The binder covered a mixed surface on a CdiI immunity protein domain-containing protein from Acinetobacter: an exposed strand edge, a helix rich in aromatic side chains, and an acidic loop beside a lysine-bearing helix. Every structure and outcome here was computed, and binding was never measured.

The target sequence: MTNILQMIIHFFKRLFGSRQSTVSNEELPEINLAFADLANMLTHEKNNPVPNLEFFHSLNMDYSLGSIQHIDEYLLSIREDDLETESKIIPIVLRTAAYVGESIRKNDQSKKWYWIDFETAKQQKPDFLNGIDHSLEYAAILTDGNMMSFPLNKVLKFLKNGEEDSLYSFAYFILNYDESKVENQV

The starting binder, a 69-residue minibinder: MRRRRRRLPRRLNRELERVLDDVIFLNKGNAPENFYEVMVKYYKDQGIPIDDEARALLDRLREKFRRRQ

Predicted structure:
């Protein structure tokens, strides 16, 4: 039941070595590193690529808000190809959600965004997450200490419902809310 | 078939209705009216006029967000 995030962490431990094991009694800060790497893998991983990796080759995937429109277009094409999607659904969801979240992190000058795992989020907002199982939808949460956002759930909703669950509008809202009332929570 | 689809007013309305479903706020008292202003800005940036249907949607979302506080 907690396997998906552990699979991500285990996969990236093999890439990063064993630094995690030397800090075994503390929080697992590696989730931020793992999601930065997943975002980069969306367009750069050639040994185990997402389907139709070449879709991104002619596009400027520069972590800009505008580039997230290409995530919407990509996910729409994936919805149209059910046979290719089943074997790659987890990499597609993880890498596209990570790209969106990392785009938010890189573009927001007013708020500091970071990833937390489900258990950390549940400790911070138990009345919302109580009774929710640890699953892909909620395996990682992007937060600035004030707002929790669920990019993994949003990608899954796009795949199910289509363009009404646009990742572009999701990111636009997060980057632009409360610009006149930005909180300094450092 | 894989060409970029244009944003229609009704699709934009549905996009905005869904965006709040995937965010929550940890701190009490955050101002829901700034969400209204961001949504109005989003209509303008997309080049889509705010007609009566869009205004009714924005009013519903503002009230829905207040109740979640």
């Amino acid at each position: 039941m907690t396997n998906i995030l552990q699979m991500i962490i285990h996969f990236f431990k093999r890439l990063f070595g064993s630094r995690q094991s030397t800090v075994s009694n503390e929080e697992l800060p590696e989730i931020n590193l793992a999601f930065a790497d997943l975002a980069n893998m969306l367009t750069h991983e050639k040994n185990n690529p997402v389907p139709n990796l070449e879709f991104f080759h002619s596009l400027n995937m520069d972590y800009s808000l505008g580039s997230i429109q290409h995530i919407d277009e990509y996910l729409l094409s994936i919805r149209e190809d059910d046979l290719e999607t089943e074997s790659k659904i987890i990499p597609i969801v993880l890498r596209t959600a990570a790209y969106v979240g990392e785009s938010i992190r890189k573009n927001d000058q007013s708020k500091k965004w970071y990833w937390i795992d489900f258990e950390t989020a549940k400790q911070q907002k138990p009345d919302f997450l109580n009774g929710i199982d640890h699953s892909l939808e909620y395996a990682a949460i992007l937060t600035d200490g004030n707002m929790m956002s669920f990019p993994l759930n949003k990608v899954l909703k796009f795949l199910k419902n289509g363009e009404e669950d646009s990742l572009y509008s999701f990111a636009y809202f997060i980057l632009n809310y409360d610009e006149s009332k930005v909180e300094n929570q450092v | 078939m894989r060409r970029r689809r244009r944003r229609l007013p009704r699709r934009l309305n549905r996009e905005l209705e869904r965006v709040l479903d995937d965010v929550i706020f940890l701190n009490k008292g955050n101002a829901p009216e700034n969400f209204y202003e961001v949504m109005v800005k989003y209509y303008k940036d997309q080049g889509i006029p705010i007609d009566d249907e869009a205004r009714a949607l924005l009013d519903r979302l503002r009230e829905k967000f207040r109740r979640r506080q």

The binder's first helix ran along the target's acidic loop (E163 to D165) and past its K154 and K157. A short binder strand paired with target M148, and the second helix lay against target Y172, F173 and Y177. All edits were in the binder, whose residues have one- or two-digit numbers. Each mutant was built on the best design so far, the current lead.

Mutant 1 combined R7->W and D21->R, and predicted binding was weaker. R7 had only grazed target S166, and D21 target K157; neither replacement made a steady contact. Putting a positive charge near K157 may have been unfavorable, but the contacts explained little.

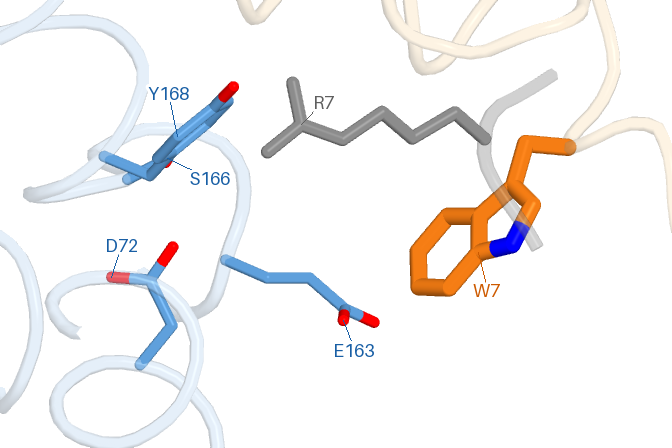
R7->W near target E163, S166 and Y168, with the old side chain in gray, the new one in orange and target residues in blue. Here and below, any dashes link polar atoms that lie close in one sampled model; the description keeps to bonds found in a majority of the models.

With R4->M and E15->D, mutant 2 had reduced predicted binding. Position 4 made no steady contact in either form. E15 had rested against target E164 and S166, whereas the shorter aspartate kept E164 and hydrogen-bonded to S169. Glutamate's extra reach may have mattered more than that bond.

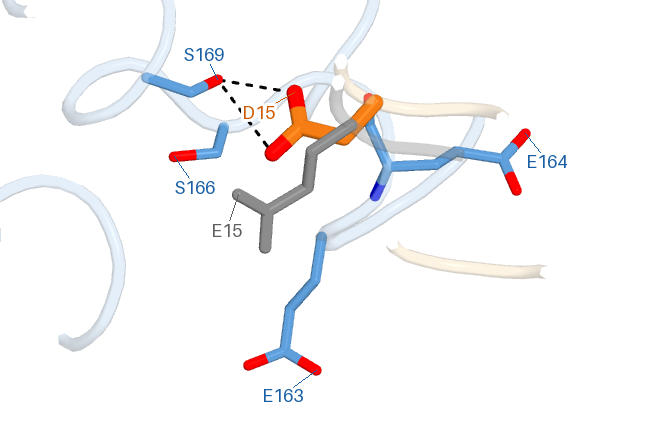
E15->D beside target E163, E164, S166 and S169.

Mutant 3 carried I24->K and N34->A, and predicted binding was much stronger. Like isoleucine, K24 lay against target F128 and F150 and kept the backbone hydrogen bond to M148; lysine's long hydrocarbon stem can cover aromatic rings while its charge stays in water. N34 had merely brushed target Y177 and D178, but A34 settled against Y177 and E179, perhaps because a small, helix-favoring residue allowed a closer approach. The edits shared the credit, and this became the current lead.

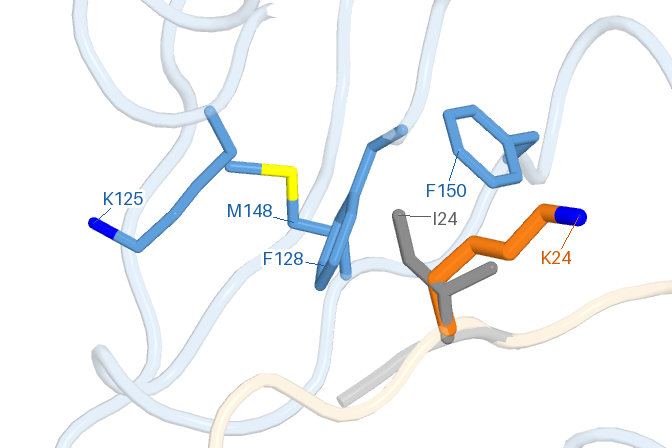
I24->K among target K125, F128, M148 and F150.

Mutant 4 paired E15->D with R18->L, and predicted binding fell sharply. R18 had formed salt bridges with target E164 and D165, while leucine only touched E164. D15 kept target S169 but lost E164. An oily side chain beside these carboxylates was plausibly a poor fit, though the shortening at 15 could also have contributed.

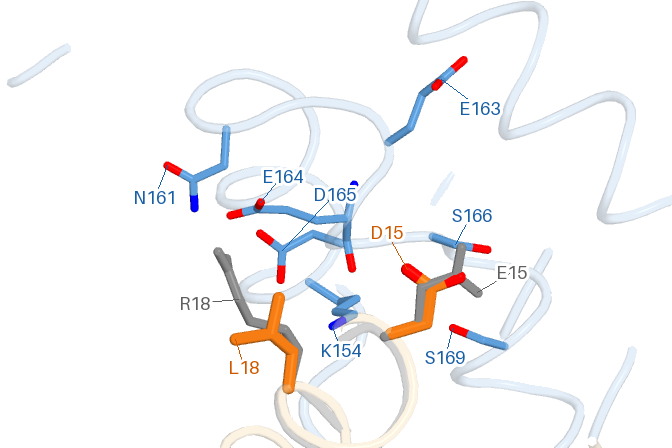
R18->L and E15->D near target K154, E164, D165 and S169.

F25->V and M39->S, in mutant 5, improved predicted binding. F25 had spanned target M147, F173 and Y177; valine kept only Y177. Position 39 had no steady contact before or after. Elsewhere, binder D22 gained a backbone hydrogen bond with target F150 and V23 reached I174, although L26 lost its bonds to N146. Valine suits strands and may have let this one reseat. Both edits passed into the current lead.

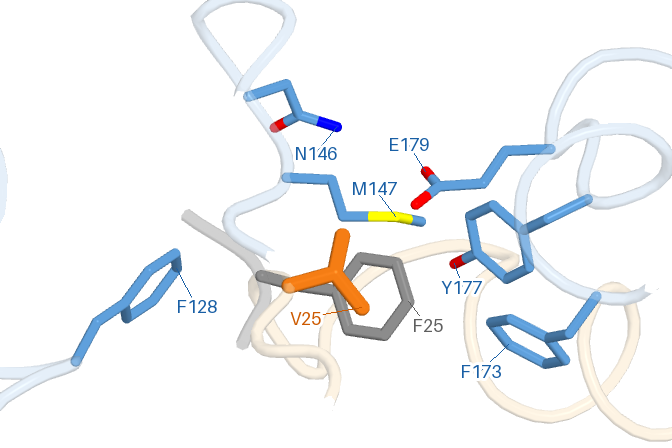
F25->V beside target M147, F173 and Y177.

Predicted binding was weaker for mutant 6, which held D22->V, K24->M, V38->I and K41->R. Valine at 22 kept much of the packing but gave up the salt bridges to target K154 and K157, a likely cost. M24 and I38 met the same partners as their predecessors, and R41 traded hydrogen bonds to target Y172 for one to N176.

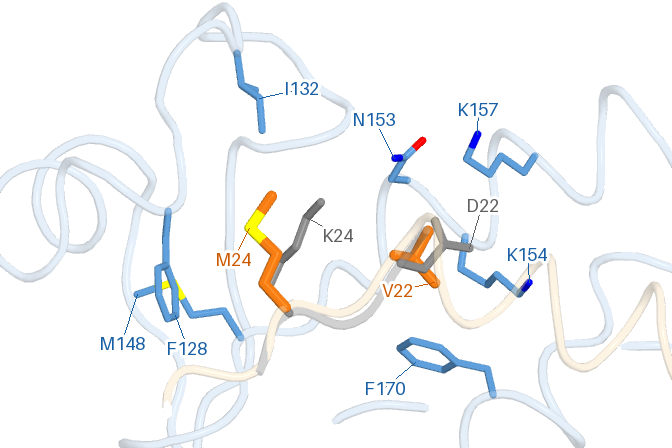
D22->V and K24->M with target F128, M148, K154, K157 and F170.

Mutant 7 introduced A34->P and Y42->E, and predicted binding was greatly reduced. The complex could not be modelled with confidence, so only the old contacts offered clues. A34 had sat against target Y177 and E179, and Y42 against Y168, S169 and Y172. Proline could have disrupted the helix, and glutamate would have put a charge where a ring had met other rings.

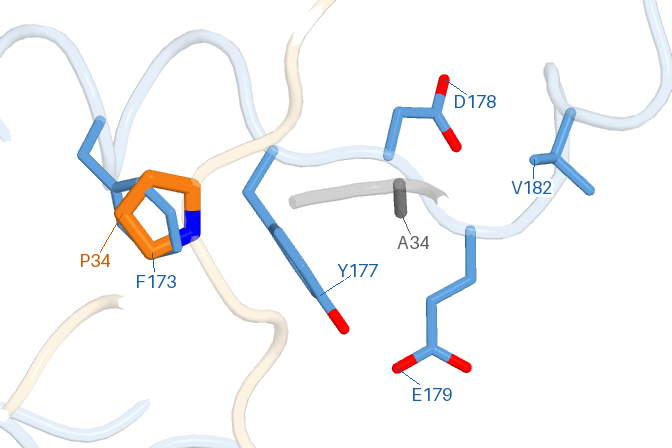
A34->P, laid onto the earlier design's pose, near target Y177, D178 and E179.

R18->A and E37->Q left predicted binding essentially unchanged in mutant 8. Alanine gave up the salt bridge to target D165 and barely reached its neighbors, while Q37 found target V182 and binder L26 regained its bonds to N146. Either the arginine was dispensable or these gains offset its loss. Neither edit was kept.

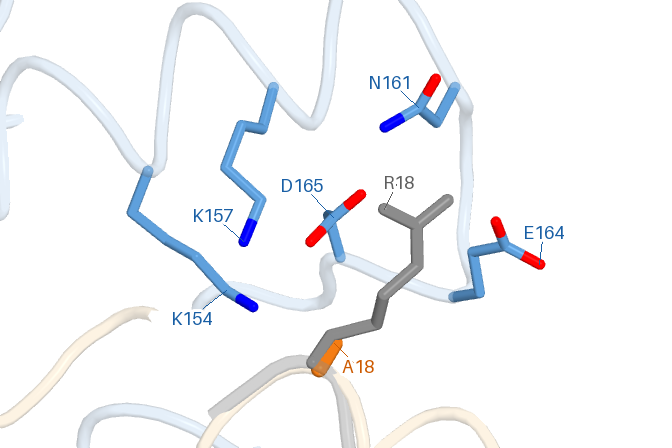
R18->A amid target K154, K157, E164 and D165.

For mutant 9, with V23->A and V25->K, predicted binding was far weaker, and no reliable arrangement of the two chains emerged. V23 had filled a largely hydrophobic site made by target M147, S149, F170, F173 and I174, and V25 had leaned on Y177. Shrinking one valine and charging the other probably undermined the strand's anchorage.

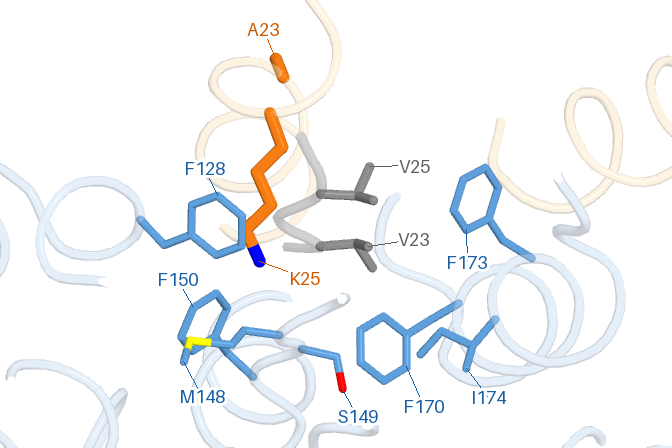
V23->A and V25->K, laid onto the earlier design's pose, near target S149, F170, F173 and I174.

Mutant 10, R14->A with D21->M, showed about the same predicted binding and was set aside. A14 still touched target E164 without the salt bridge, and M21 lost aspartate's faint contact with K157. Exposed ion pairs compete with water, which may explain why this one seemed expendable.

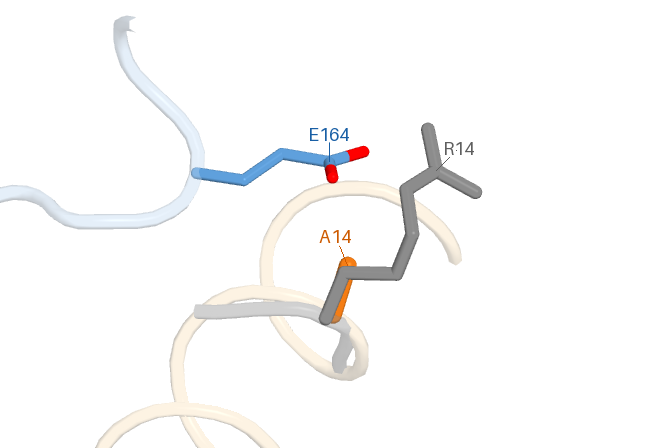
R14->A next to target E164.

E15->Q and Y42->F together reduced predicted binding in mutant 11. Q15 kept target E164 and S169, added S166, and hydrogen-bonded to the backbone of E163. F42, lacking the hydroxyl, stayed on target S169 and Y172 but lost Y168. That loss may have counted, but the extra contacts at 15 evidently did not guarantee a better design.

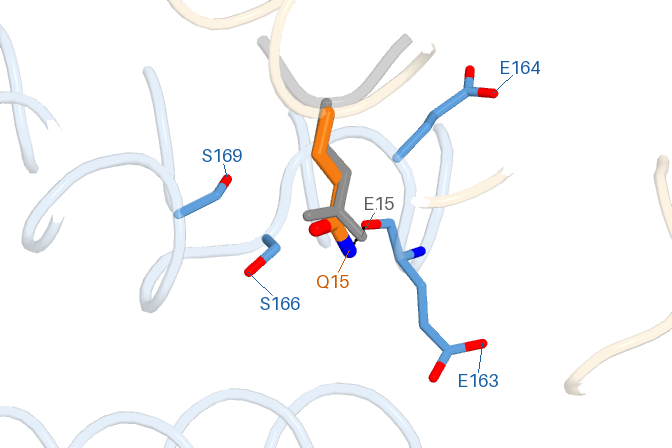
E15->Q with target E163, E164, S166 and S169.

Mutant 12 brought K28->H and A31->L, and predicted binding dropped steeply. Both positions had been marginal to the interface. H28 now skimmed target E179 and L31 pressed on Y177, while binder V23 lost F173. The larger leucine may have wedged the binder out of place, although these modest shifts hardly accounted for so large a drop.

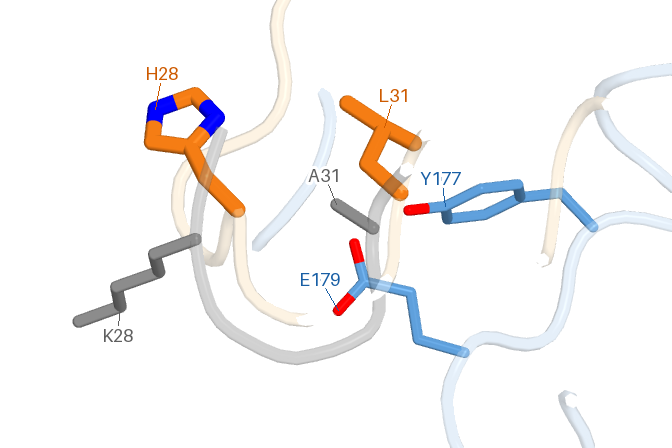
A31->L and K28->H by target Y177 and E179.

Mutant 13 made the edits R11->L, R18->S, V19->I and N30->Q, and predicted binding was stronger. Serine replaced arginine's salt bridge to target D165 with hydrogen bonds to K154, K157 and D165; a small hydroxyl can both donate and accept, which suits a site of mixed charge. I19 kept target F173 and added S169. L11 exchanged a salt bridge with target E163 for packing on E163 and E164, and Q30 still touched E179 but lost the bond to its backbone and the contact with V182. No single edit could be credited, and all four entered the current lead.

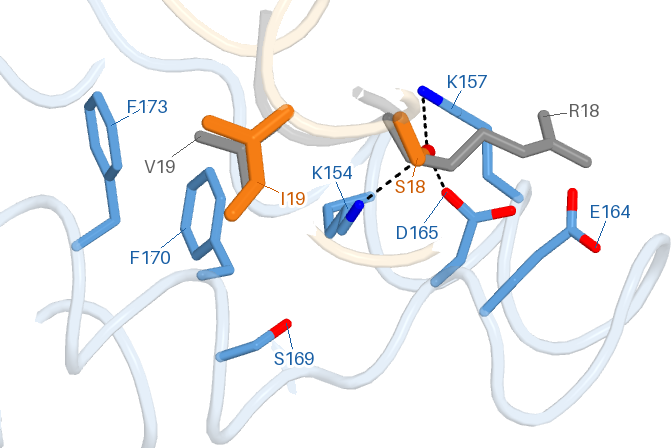
R18->S and V19->I with target K154, K157, D165, S169 and F173.

With E15->T and N27->Y, predicted binding was much weaker in mutant 14. Threonine scarcely reached target E164 and S169, where glutamate had rested. N27 had hydrogen-bonded to target E179 through its side chain and to N146 through its backbone, but tyrosine held no steady contact. The bulky ring presumably could not stand in for that compact polar link.

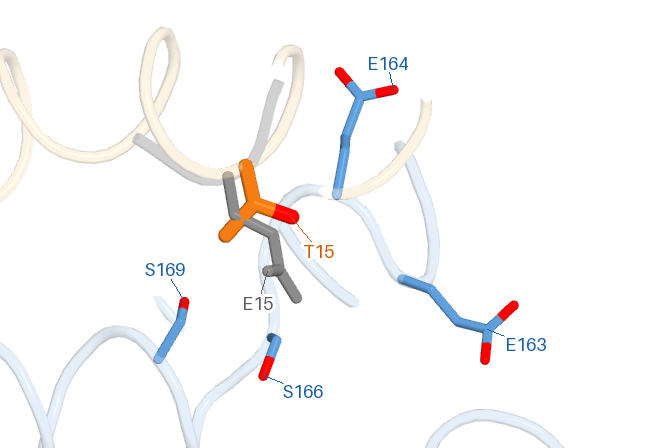
E15->T near target E163, E164, S166 and S169.

Mutant 15 contained K24->A and Y43->F; predicted binding was reduced. Alanine preserved the backbone bond to target M148 and the contact with F128 but no longer reached F150. Position 43 stayed off the interface, while binder L11 and E15 slipped from the acidic loop. Reach at 24 may have helped, though length alone seemed insufficient, since methionine had also appeared in a weaker mutant.

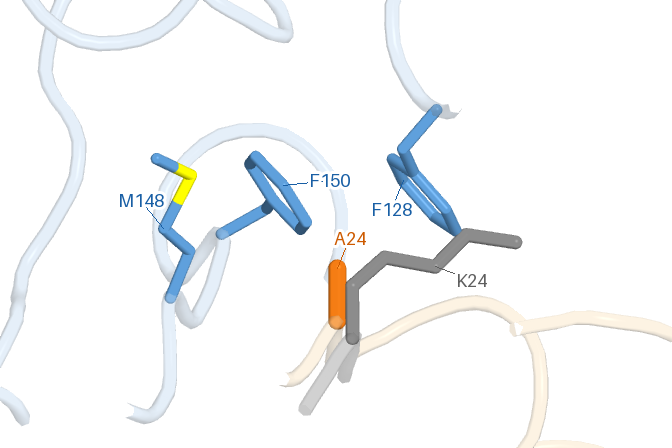
K24->A beside target F128, M148 and F150.

Predicted binding was greatly reduced for mutant 16, comprising E15->S, S18->W, K24->M and A34->R. S15 made only glancing contacts, W18 abandoned target K154, K157 and D165 for E164, and M24 lost F150. R34 kept target Y177 and E179 and bonded to the backbone of D178, but binder N27 and Q30 came away from E179. Bulk at 18 and 34 may have crowded sites that suited small residues.

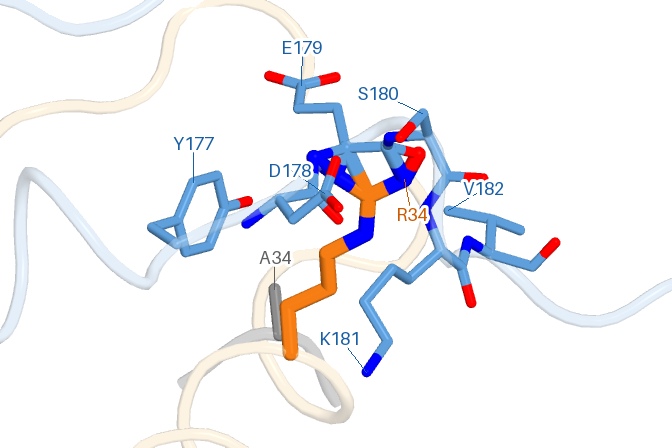
A34->R near target Y177, D178 and E179.

Mutant 17 joined L11->V, A34->S, F35->L and K41->E, and predicted binding was far weaker, with no trustworthy model of the complex. In the current lead, L11 had touched target E163 and E164, A34 Y177 and E179, F35 F173, and K41 Y172 and N176. Valine and serine favor helices less than the residues they replaced, and leucine removed an aromatic partner for F173, but the cause could not be isolated.

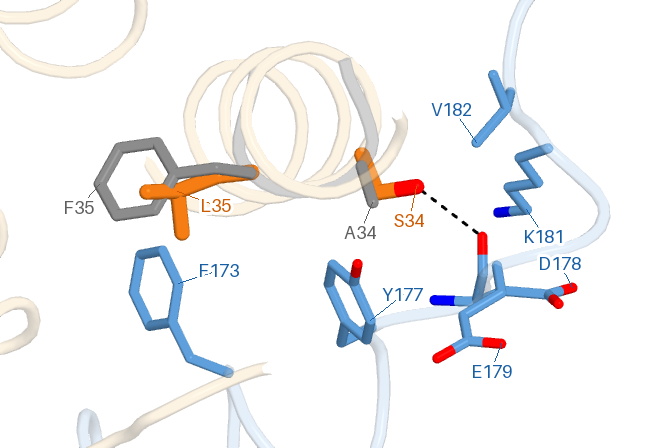
A34->S and F35->L, laid onto the earlier design's pose, near target F173, Y177 and E179.

The best design overall was mutant 13, with a confidently modelled interface and much stronger predicted binding than the start. It carried R11->L, R18->S, V19->I, I24->K, F25->V, N30->Q, N34->A and M39->S.

Its sequence: MRRRRRRLPRLLNRELESILDDVKVLNKGQAPEAFYEVSVKYYKDQGIPIDDEARALLDRLREKFRRRQ

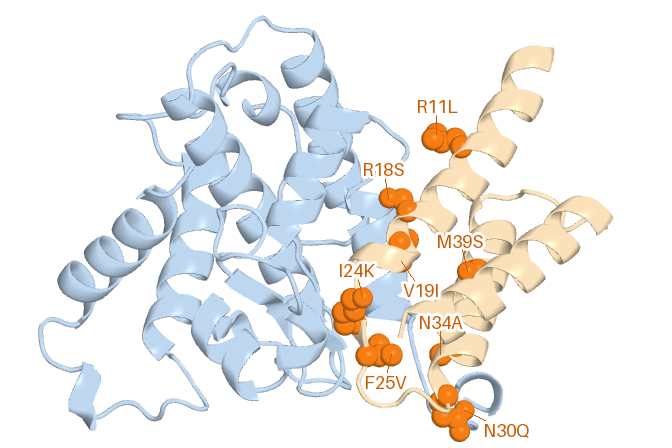
The whole final complex, with the target in pale blue, the binder in pale orange and side chains that differ from the start as orange spheres.

Because edits always came in groups, the preferences at single positions remained inferences. The predictions favored a binder strand paired with target M148, with valines at 23 and 25 against the hydrophobic surface around M147, I174 and Y177, lysine at 24 across F128 and F150, and N27 linking to E179. Against the target's aromatic helix they favored hydrophobic or aromatic side chains in I19, F35, V38 and Y42, with small alanines at 31 and 34.

Along the charged patch, the predictions favored D22 facing target K154 and K157, a small residue at 18, preferably serine, and glutamate at 15, where every replacement appeared in a weaker mutant. The salt bridges from binder arginines 11, 14 and 18 seemed expendable. The changes to avoid were bulk at 18, 27, 31 or 34, proline in the second helix, a smaller residue at 23, loss of the acid at 22, and new charges at 25 or 42.